# Minibinder design against a SWIM-type domain-containing protein

The target is a SWIM-type domain-containing protein from Aphis craccivora.

Target sequence: MSIDTNLIGKAAINTAYGLRTEGVAIEAYNKMFKVKTVRAGLTIHSKYPWLCASPDALVLSQNGNINKILEIKCPISCRNKLIFDEDSKKCNLSYLKYENDEIVLKSSHQYYTQCQIIMFVTGLDKCDLFIYNSIKPLLICLEKDELFLKKVILKLEYFYFNYFLPNIISSSNK

Starting minibinder: MTYKEIEDFLEEMFAAIMALVPKEQQPAFAKVFKEMMKEVREKKKKGEKLTEEELRRLFKKAMEKFVEEVKKAKQ

Co-folded model of the target and the binder:
């Protein structure tokens, strides 16, 4: 039996749950923090026009200005259990850690990179990562990490011009 | 580059590119990337040399599969 068959079925279930639950999660966020959010369209970076992003939502300040990015994660593995166990001080998601009396997102995980890139493209300095379940949602507040971004953008630019762009040109000629 | 360096580079680029892929297409991209990494790891197991030309070929193959997956989702 192929491992791919199991992974495809699991991935499809996870995707459907996440998409179905995102709207509920955004409504919960708005209510919990007494804010308004709006859907964002495609955003293109002014200096790097080959970079674009679509945040899950934008958070408005009381004055109606765009304050920060909202990114939603609805982990199916925690749909029926606490994300953070206060008694054991244990995070039930592999991308979180408990450090210095705070729950933080591991900077080595792809979600950190995703949030940072979205902040870079949009020009916004703050991102709320809202990890939603019906039991007890968790909010991770992220700020733009300029040193991290400097390194990642340089590598991403190298990758784009050396791997992505040549393959597009080659495919078009054939 | 060593296989460790190649794997680390590809994983880092996957994370960055996921931020640029529309959310509805992210599962398709993740699937294709996972298949590409499986090939890289199989070549590592066999002791094959992974040249830059072969790496470009694997990436081209992955992009073609990604386009196919996106087209299927549109119907």
């Amino acid at each position: 039996m192929s491992i791919d068959t199991n992974l495809i079925g699991k991935a499809a279930i996870n995707t459907a749950y996440g998409l179905r639950t995102e709207g509920v999660a955004i409504e919960a966020y708005n209510k919990m923090f007494k804010v308004k959010t709006v859907r964002a369209g495609l955003t293109i970076h002014s200096k790097y026009p080959w970079l674009c992003a679509s945040p899950d939502a934008l958070v408005l300040s009381q004055n109606g200005n765009i304050n920060k990015i909202l990114e939603i994660k609805c982990p199916i593995s925690c749909r029926n259990k606490l994300i953070f166990d206060e008694d054991s001080k244990k995070c039930n998601l592999s991308y979180l850690k408990y450090e210095n009396d705070e729950i933080v997102l591991k900077s080595s995980h792809q979600y950190y990179t995703q949030c940072q890139i979205i902040m870079f493209v949009t020009g916004l300095d703050k991102c709320d990562l809202f990890i939603y379940n019906s039991i007890k949602p968790l909010l991770i507040c992220l700020e733009k990490d300029e040193l991290f971004l400097k390194k990642v953008i340089l590598k991403l630019e190298y990758f784009y011009f050396n791997y992505f762009l040549p393959n597009i040109i080659s495919s078009s000629n054939k | 580059m060593t296989y460790k360096e190649i794997e680390d580079f590809l994983e880092e680029m996957f994370a960055a590119i996921m931020a640029l892929v529309p959310k509805e297409q992210q599962p398709a991209f993740a699937k294709v990337f996972k298949e590409m990494m499986k090939e890289v790891r199989e070549k590592k197991k066999k002791g094959e040399k992974l040249t830059e030309e072969e790496l470009r070929r694997l990436f081209k193959k992955a992009m073609e599969k990604f386009v196919e997956e996106v087209k299927k989702a549109k119907q």

Every structure and binding effect described here is predicted by computation rather than measured.

## Step 1: E12→R, L55→V, K60→A

Against the starting design, E12→R, L55→V and K60→A are predicted to leave a poorer binder. Originally, binder E12 forms a salt bridge with target K155, while L55 and K60 rest against target Y163 and N167. The mutant cannot be placed reliably on the target. Arginine facing a lysine probably turns attraction into repulsion, though the two shortened side chains may also contribute.

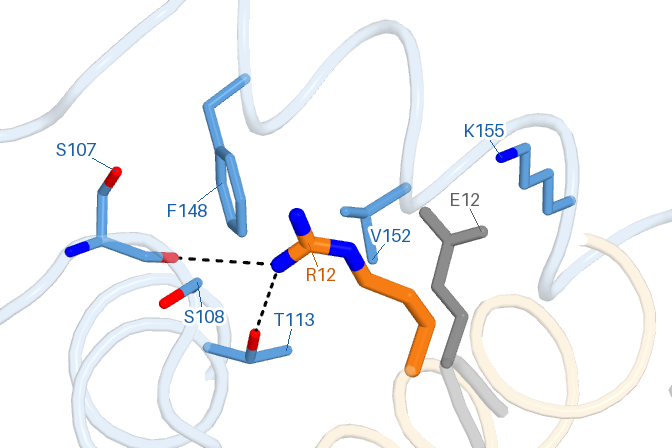
E12→R, with the old side chain in gray, the new one in orange, and target residues including F148, V152 and K155 in blue. Dashes in these pictures mark polar contacts in a single prediction; the text follows the consensus of the predictions, so the two can differ.

## Step 2: F14→W, A19→S, K34→M

Where F14→W, A19→S and K34→M are made, predicted affinity slips, so the starting design stays. Binder A19 normally sits against target Q114 and I117, while F14 and K34 only graze target Q110 and L7. No dependable complex emerges for the mutant. A hydroxyl may be unwelcome beside the isoleucine, but its effect cannot be separated from the other mutations.

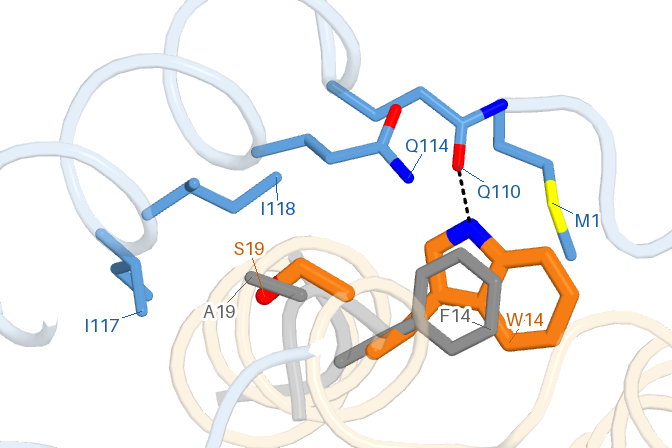
A19→S and F14→W, with target Q110, Q114, I117 and I118.

## Step 3: P27→G, K34→E, V67→M

With P27→G, K34→E and V67→M, computed binding goes up, and all three are carried forward. Binder K34 only brushes target L7, whereas E34 lies against target T5 and I8 and hydrogen-bonds to the backbone of G9. Glycine at 27 loosens the contact that proline makes with target T15, and position 67 has no lasting contact either way. The glutamate's new interactions are a plausible, untested source of the gain.

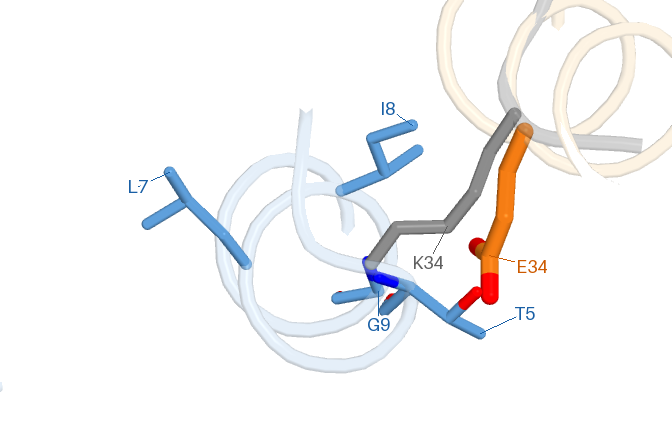
K34→E, with target T5, L7, I8 and G9.

## Step 4: L20→M, F33→K, E35→Q

In the prediction, L20→M, F33→K and E35→Q seem to help, and they join the best design so far. Binder L20 contacts target L51 and I117, while M20 keeps L51 and reaches C52 instead. Flexible, unbranched methionine may fit this nonpolar loop better. Position 33 gives up faint contacts with target I3 and I8, position 35 stays clear of the target, and binder E34 loses target I8.

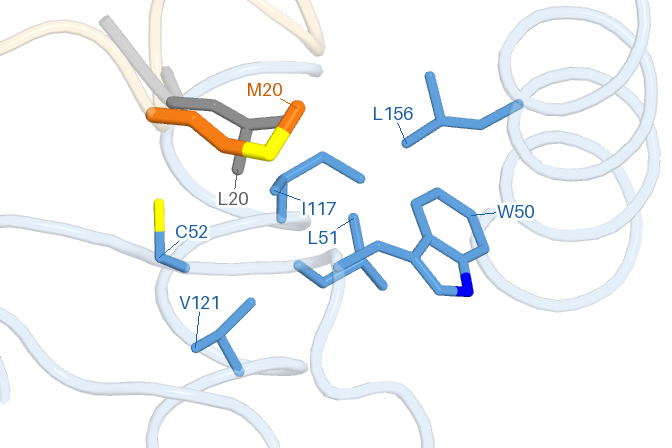
L20→M, with target residues including W50, L51, C52 and I117.

## Step 5: D8→Q, R57→K

According to the structural model, D8→Q and R57→K greatly decrease binding to the target, and the pair is dropped. Neither binder position touches the target consistently, before or after. The first mutation removes a negative charge and the second keeps a positive one, but the contacts do not explain the loss.

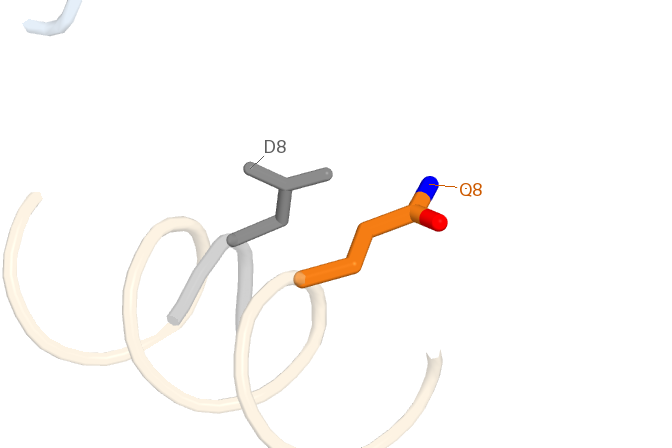
D8→Q, with no target residue near enough to be drawn.

## Step 6: K60→F

The binder with K60→F is expected to bind far less avidly than the best design so far, so lysine stays. Both side chains lie against target N167, leaving no lost contact to blame. A flexible, charged residue may suit this polar neighbor better than a rigid ring. Alanine here also belongs to a weaker predicted binder in step 1, though not on its own.

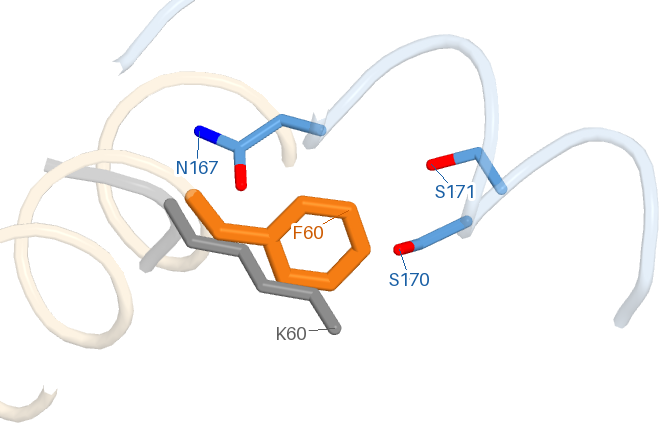
K60→F, with target N167, S170 and S171.

## Step 7: K31→A

Against the best design so far, K31→A is predicted to give a better binder, and it is kept. Binder K31 contacts target I8, whereas A31 contacts both L7 and I8, and binder E69 now reaches I8 too. This mutation alone accounts for the gain. A small nonpolar side chain probably lets the binder's second helix settle against these hydrophobic residues.

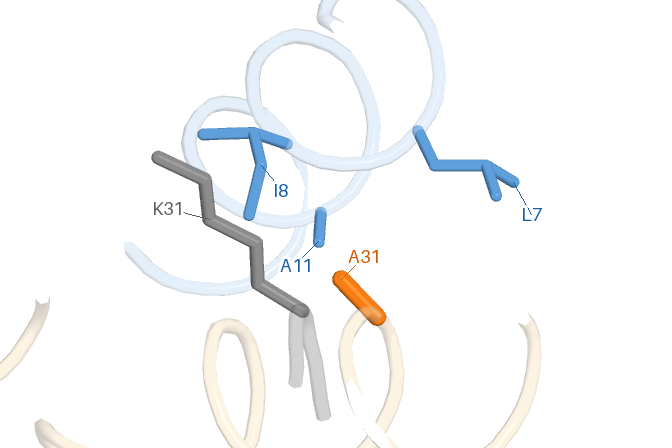
K31→A, with target L7, I8 and A11.

## Step 8: L10→Q, Q35→P, R56→A

Where L10→Q, Q35→P and R56→A are made, modelled affinity falls steeply, and none is retained. Binder R56 had leaned on target Y163 and hydrogen-bonded to the backbone of N162. Binder L10 had skimmed target F159, and Q35 target D4 and L7. The mutant's placement is uncertain. Alanine cannot match arginine's reach, proline may disrupt the second helix, and glutamine may weaken the binder's hydrophobic packing.

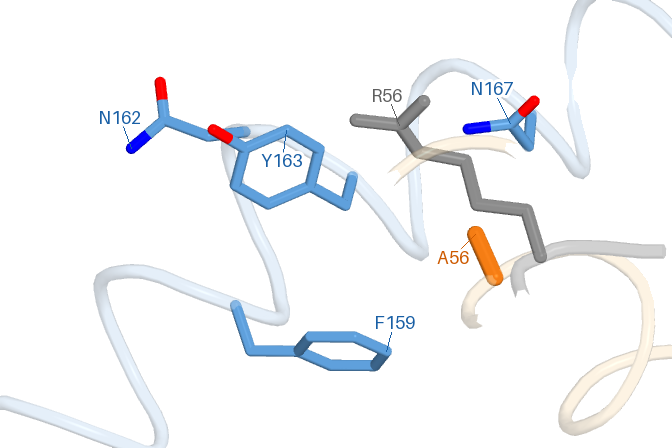
R56→A, with target F159, N162, Y163 and N167.

## Step 9: F9→V, M18→Q, A62→W

With F9→V, M18→Q and A62→W, predicted binding goes down sharply, and the step 7 design stands. Beforehand, binder F9 meets target F159, M18 meets target Q114, and A62 has no persistent target contact. The mutations leave no trustworthy bound arrangement. Losing a ring beside the target's phenylalanine could be costly, as could accommodating a bulky tryptophan in place of alanine.

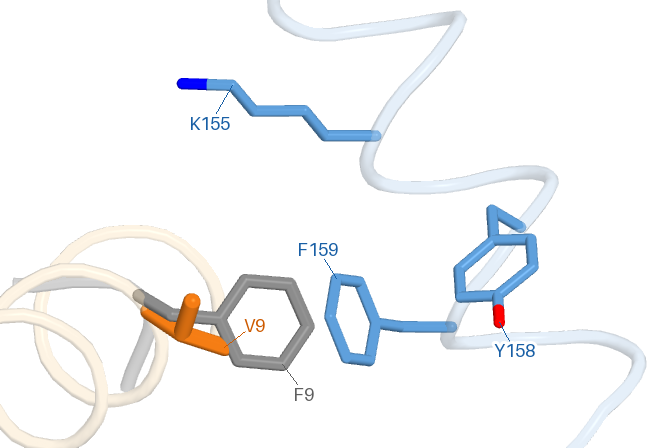
F9→V, with target K155, Y158 and F159.

## Step 10: A15→G, M67→Y

The A15→G and M67→Y mutations seem to help computed binding, and both are adopted. Binder A15 presses on target Q110 and T113, while G15 touches these and Q114 only lightly. Y67 just reaches target F164, where M67 had no stable contact.

Elsewhere, binder E11 gains contact with target H109 and a hydrogen bond to the backbone of Q110. Binder F9 picks up target K155, and K23 loses its salt bridge to target E22. Removing the methyl group may let the first helix reseat, though the tyrosine could share the credit.

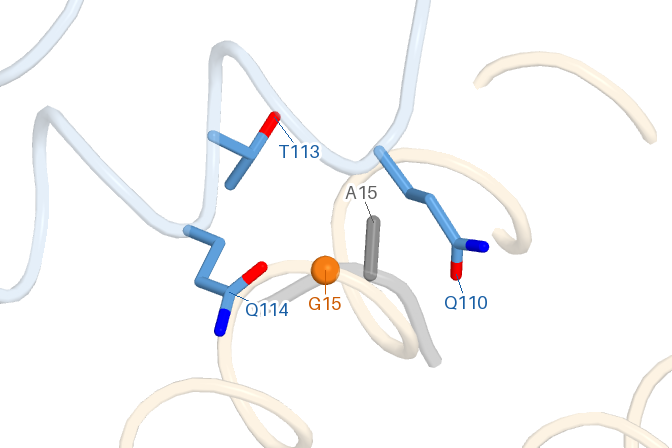
A15→G, with target Q110, T113 and Q114.

## Step 11: M13→L, A19→R, A31→S

According to the structural model, M13→L, A19→R and A31→S strongly decrease binding, so they are discarded. Binder M13 had nestled against target K155, L156 and F159, and A31 against target I8. Binder A19 had contacted target Q114, I117 and I118, with a backbone-to-backbone hydrogen bond to S54. The mutant has no well-defined position on the target. Arginine is probably too large and polar for so close a fit, and serine may weaken the hydrophobic contact at 31.

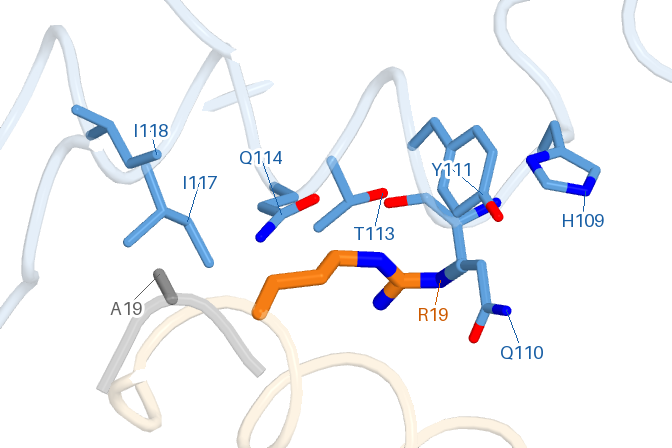
A19→R, with target residues including Q114, I117 and I118.

## Step 12: K38→I, E52→A, E69→V

The binder with K38→I, E52→A and E69→V is expected to bind less avidly than the best design so far, and is set aside. Binder E52 lies against target Y158 and Y163 and hydrogen-bonds to both, whereas A52 merely grazes Y163. Position 69 loosens its hold on target I8, and position 38 trades a faint contact with target I3 for one with L7. The lost tyrosine hydrogen bonds may outweigh a new salt bridge between binder K65 and target D4.

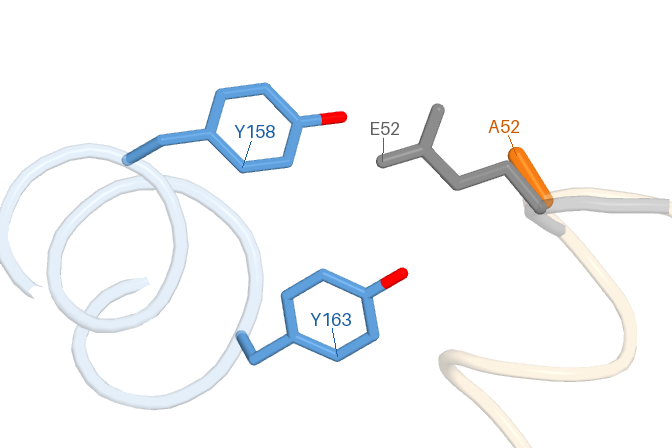
E52→A, with target Y158 and Y163.

## Step 13: M13→W, M20→I, K23→H

Against the best design so far, M13→W, M20→I and K23→H are predicted to leave a much poorer binder, and are not kept. Binder K23 had contacted target L19, formed a salt bridge with D56 and hydrogen-bonded to the backbone of I72. Histidine, shorter and mostly neutral, is unlikely to do the same. Tryptophan may crowd target K155, L156 and F159, and branched isoleucine may fit poorly at target L51 and C52. With no credible complex for the mutant, these remain inferences.

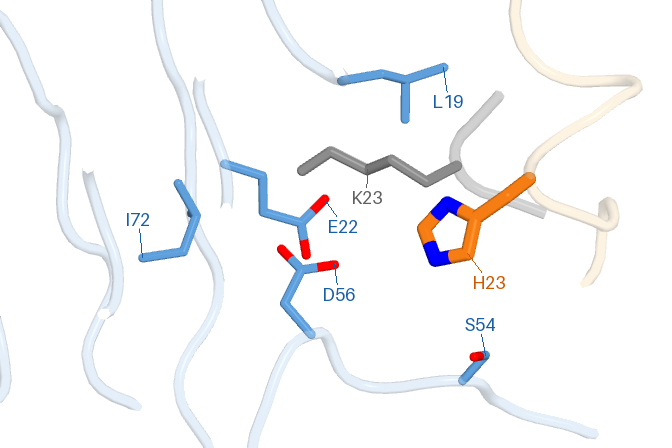
K23→H, with target residues including L19, E22, D56 and I72.

## Step 14: K65→L

Where K65→L is made, predicted affinity is roughly preserved, and the step 10 design remains in place. Neither side chain engages the target steadily, which may explain the tolerance. Binder E34 gains target L7, K61 gains target M1, and K38 forms a salt bridge with target D4, without a net predicted benefit.

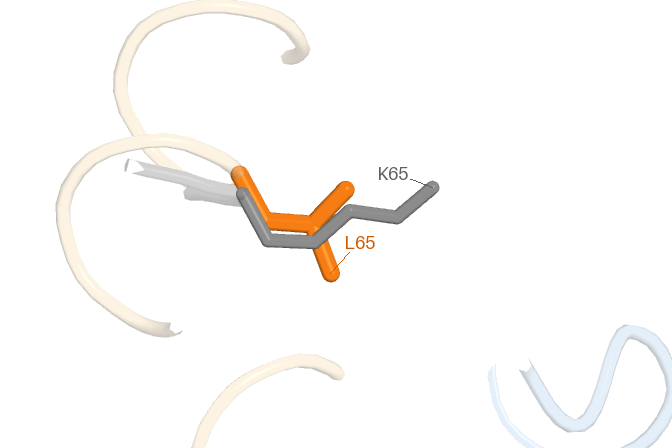
K65→L, with no target residue within drawing range.

## Step 15: D8→Q, R56→Y, E64→M

With D8→Q, R56→Y and E64→M, modelled binding goes up, and all three are kept. Binder Y56 gives up arginine's hydrogen bond to target N162 but extends its contact from Y163 to Y158 and F159, as suits a ring among aromatics. Positions 8 and 64 previously had no firm contacts. Now M64 rests on target F164 and N167, and Q8 meets target S108 and hydrogen-bonds to its backbone.

Binder E12 gains target F148 and V152, and K23 regains its salt bridge to target E22. Binder F9 loses target F159, and E11 loses its packing against target H109 and Q110. D8→Q also accompanies the large predicted loss in step 5, so its value is unresolved and may depend on context.

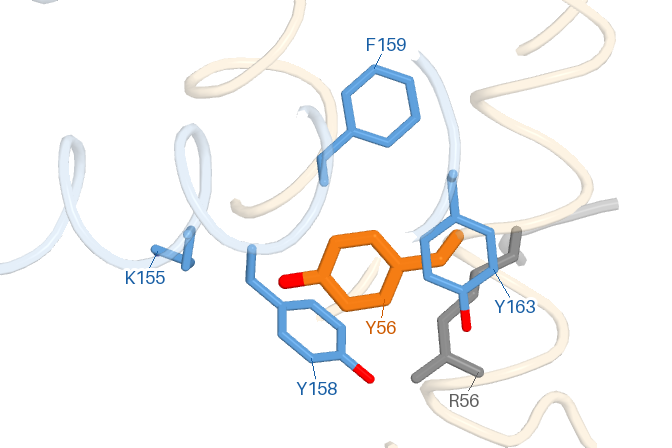
R56→Y, with the old binder laid onto the new pose and target K155, Y158, F159 and Y163 drawn.

## What the predictions favor

The step 15 design is the best overall, with a confidently modelled interface and far better predicted binding than the start.

Final minibinder: MTYKEIEQFLEEMFGAIMAMVPKEQQGAFAAVKEQMMKEVREKKKKGEKLTEEELYRLFKKAMMKFYEEVKKAKQ

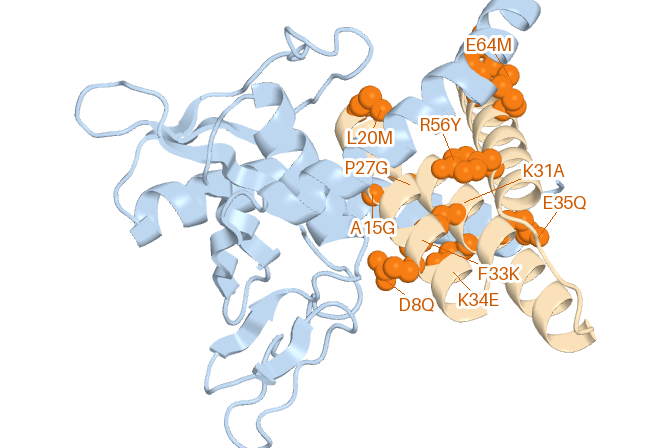
The final complex, with the target pale blue, the binder pale orange and side chains that differ from the start as orange spheres.

The predictions favor broad nonpolar coverage of target L156, Y158, F159, Y163 and F164, supplied by binder M13, Y56, F59, M63 and M64. They favor small residues where the helices approach closely: binder G15 near target T113, A19 at target Q114 and I117, and A31 at target L7. Flexible binder M20 covers target L51 and C52.

Among polar contacts, they favor binder E12 opposite target K155, K23 opposite target E22 and D56, and K60 beside target N167. Hydrogen-bonding side chains near binder positions 52 and 53 appear to suit the target's tyrosines.

The clearest thing to avoid is phenylalanine at binder position 60, and alanine is preferred to lysine at 31. Evidence from grouped mutations also argues against reversing the charge at 12, shortening 23, 52 or 56, placing polar residues at 19 or 31, replacing M13 with leucine or tryptophan, and putting proline in the second helix at 35.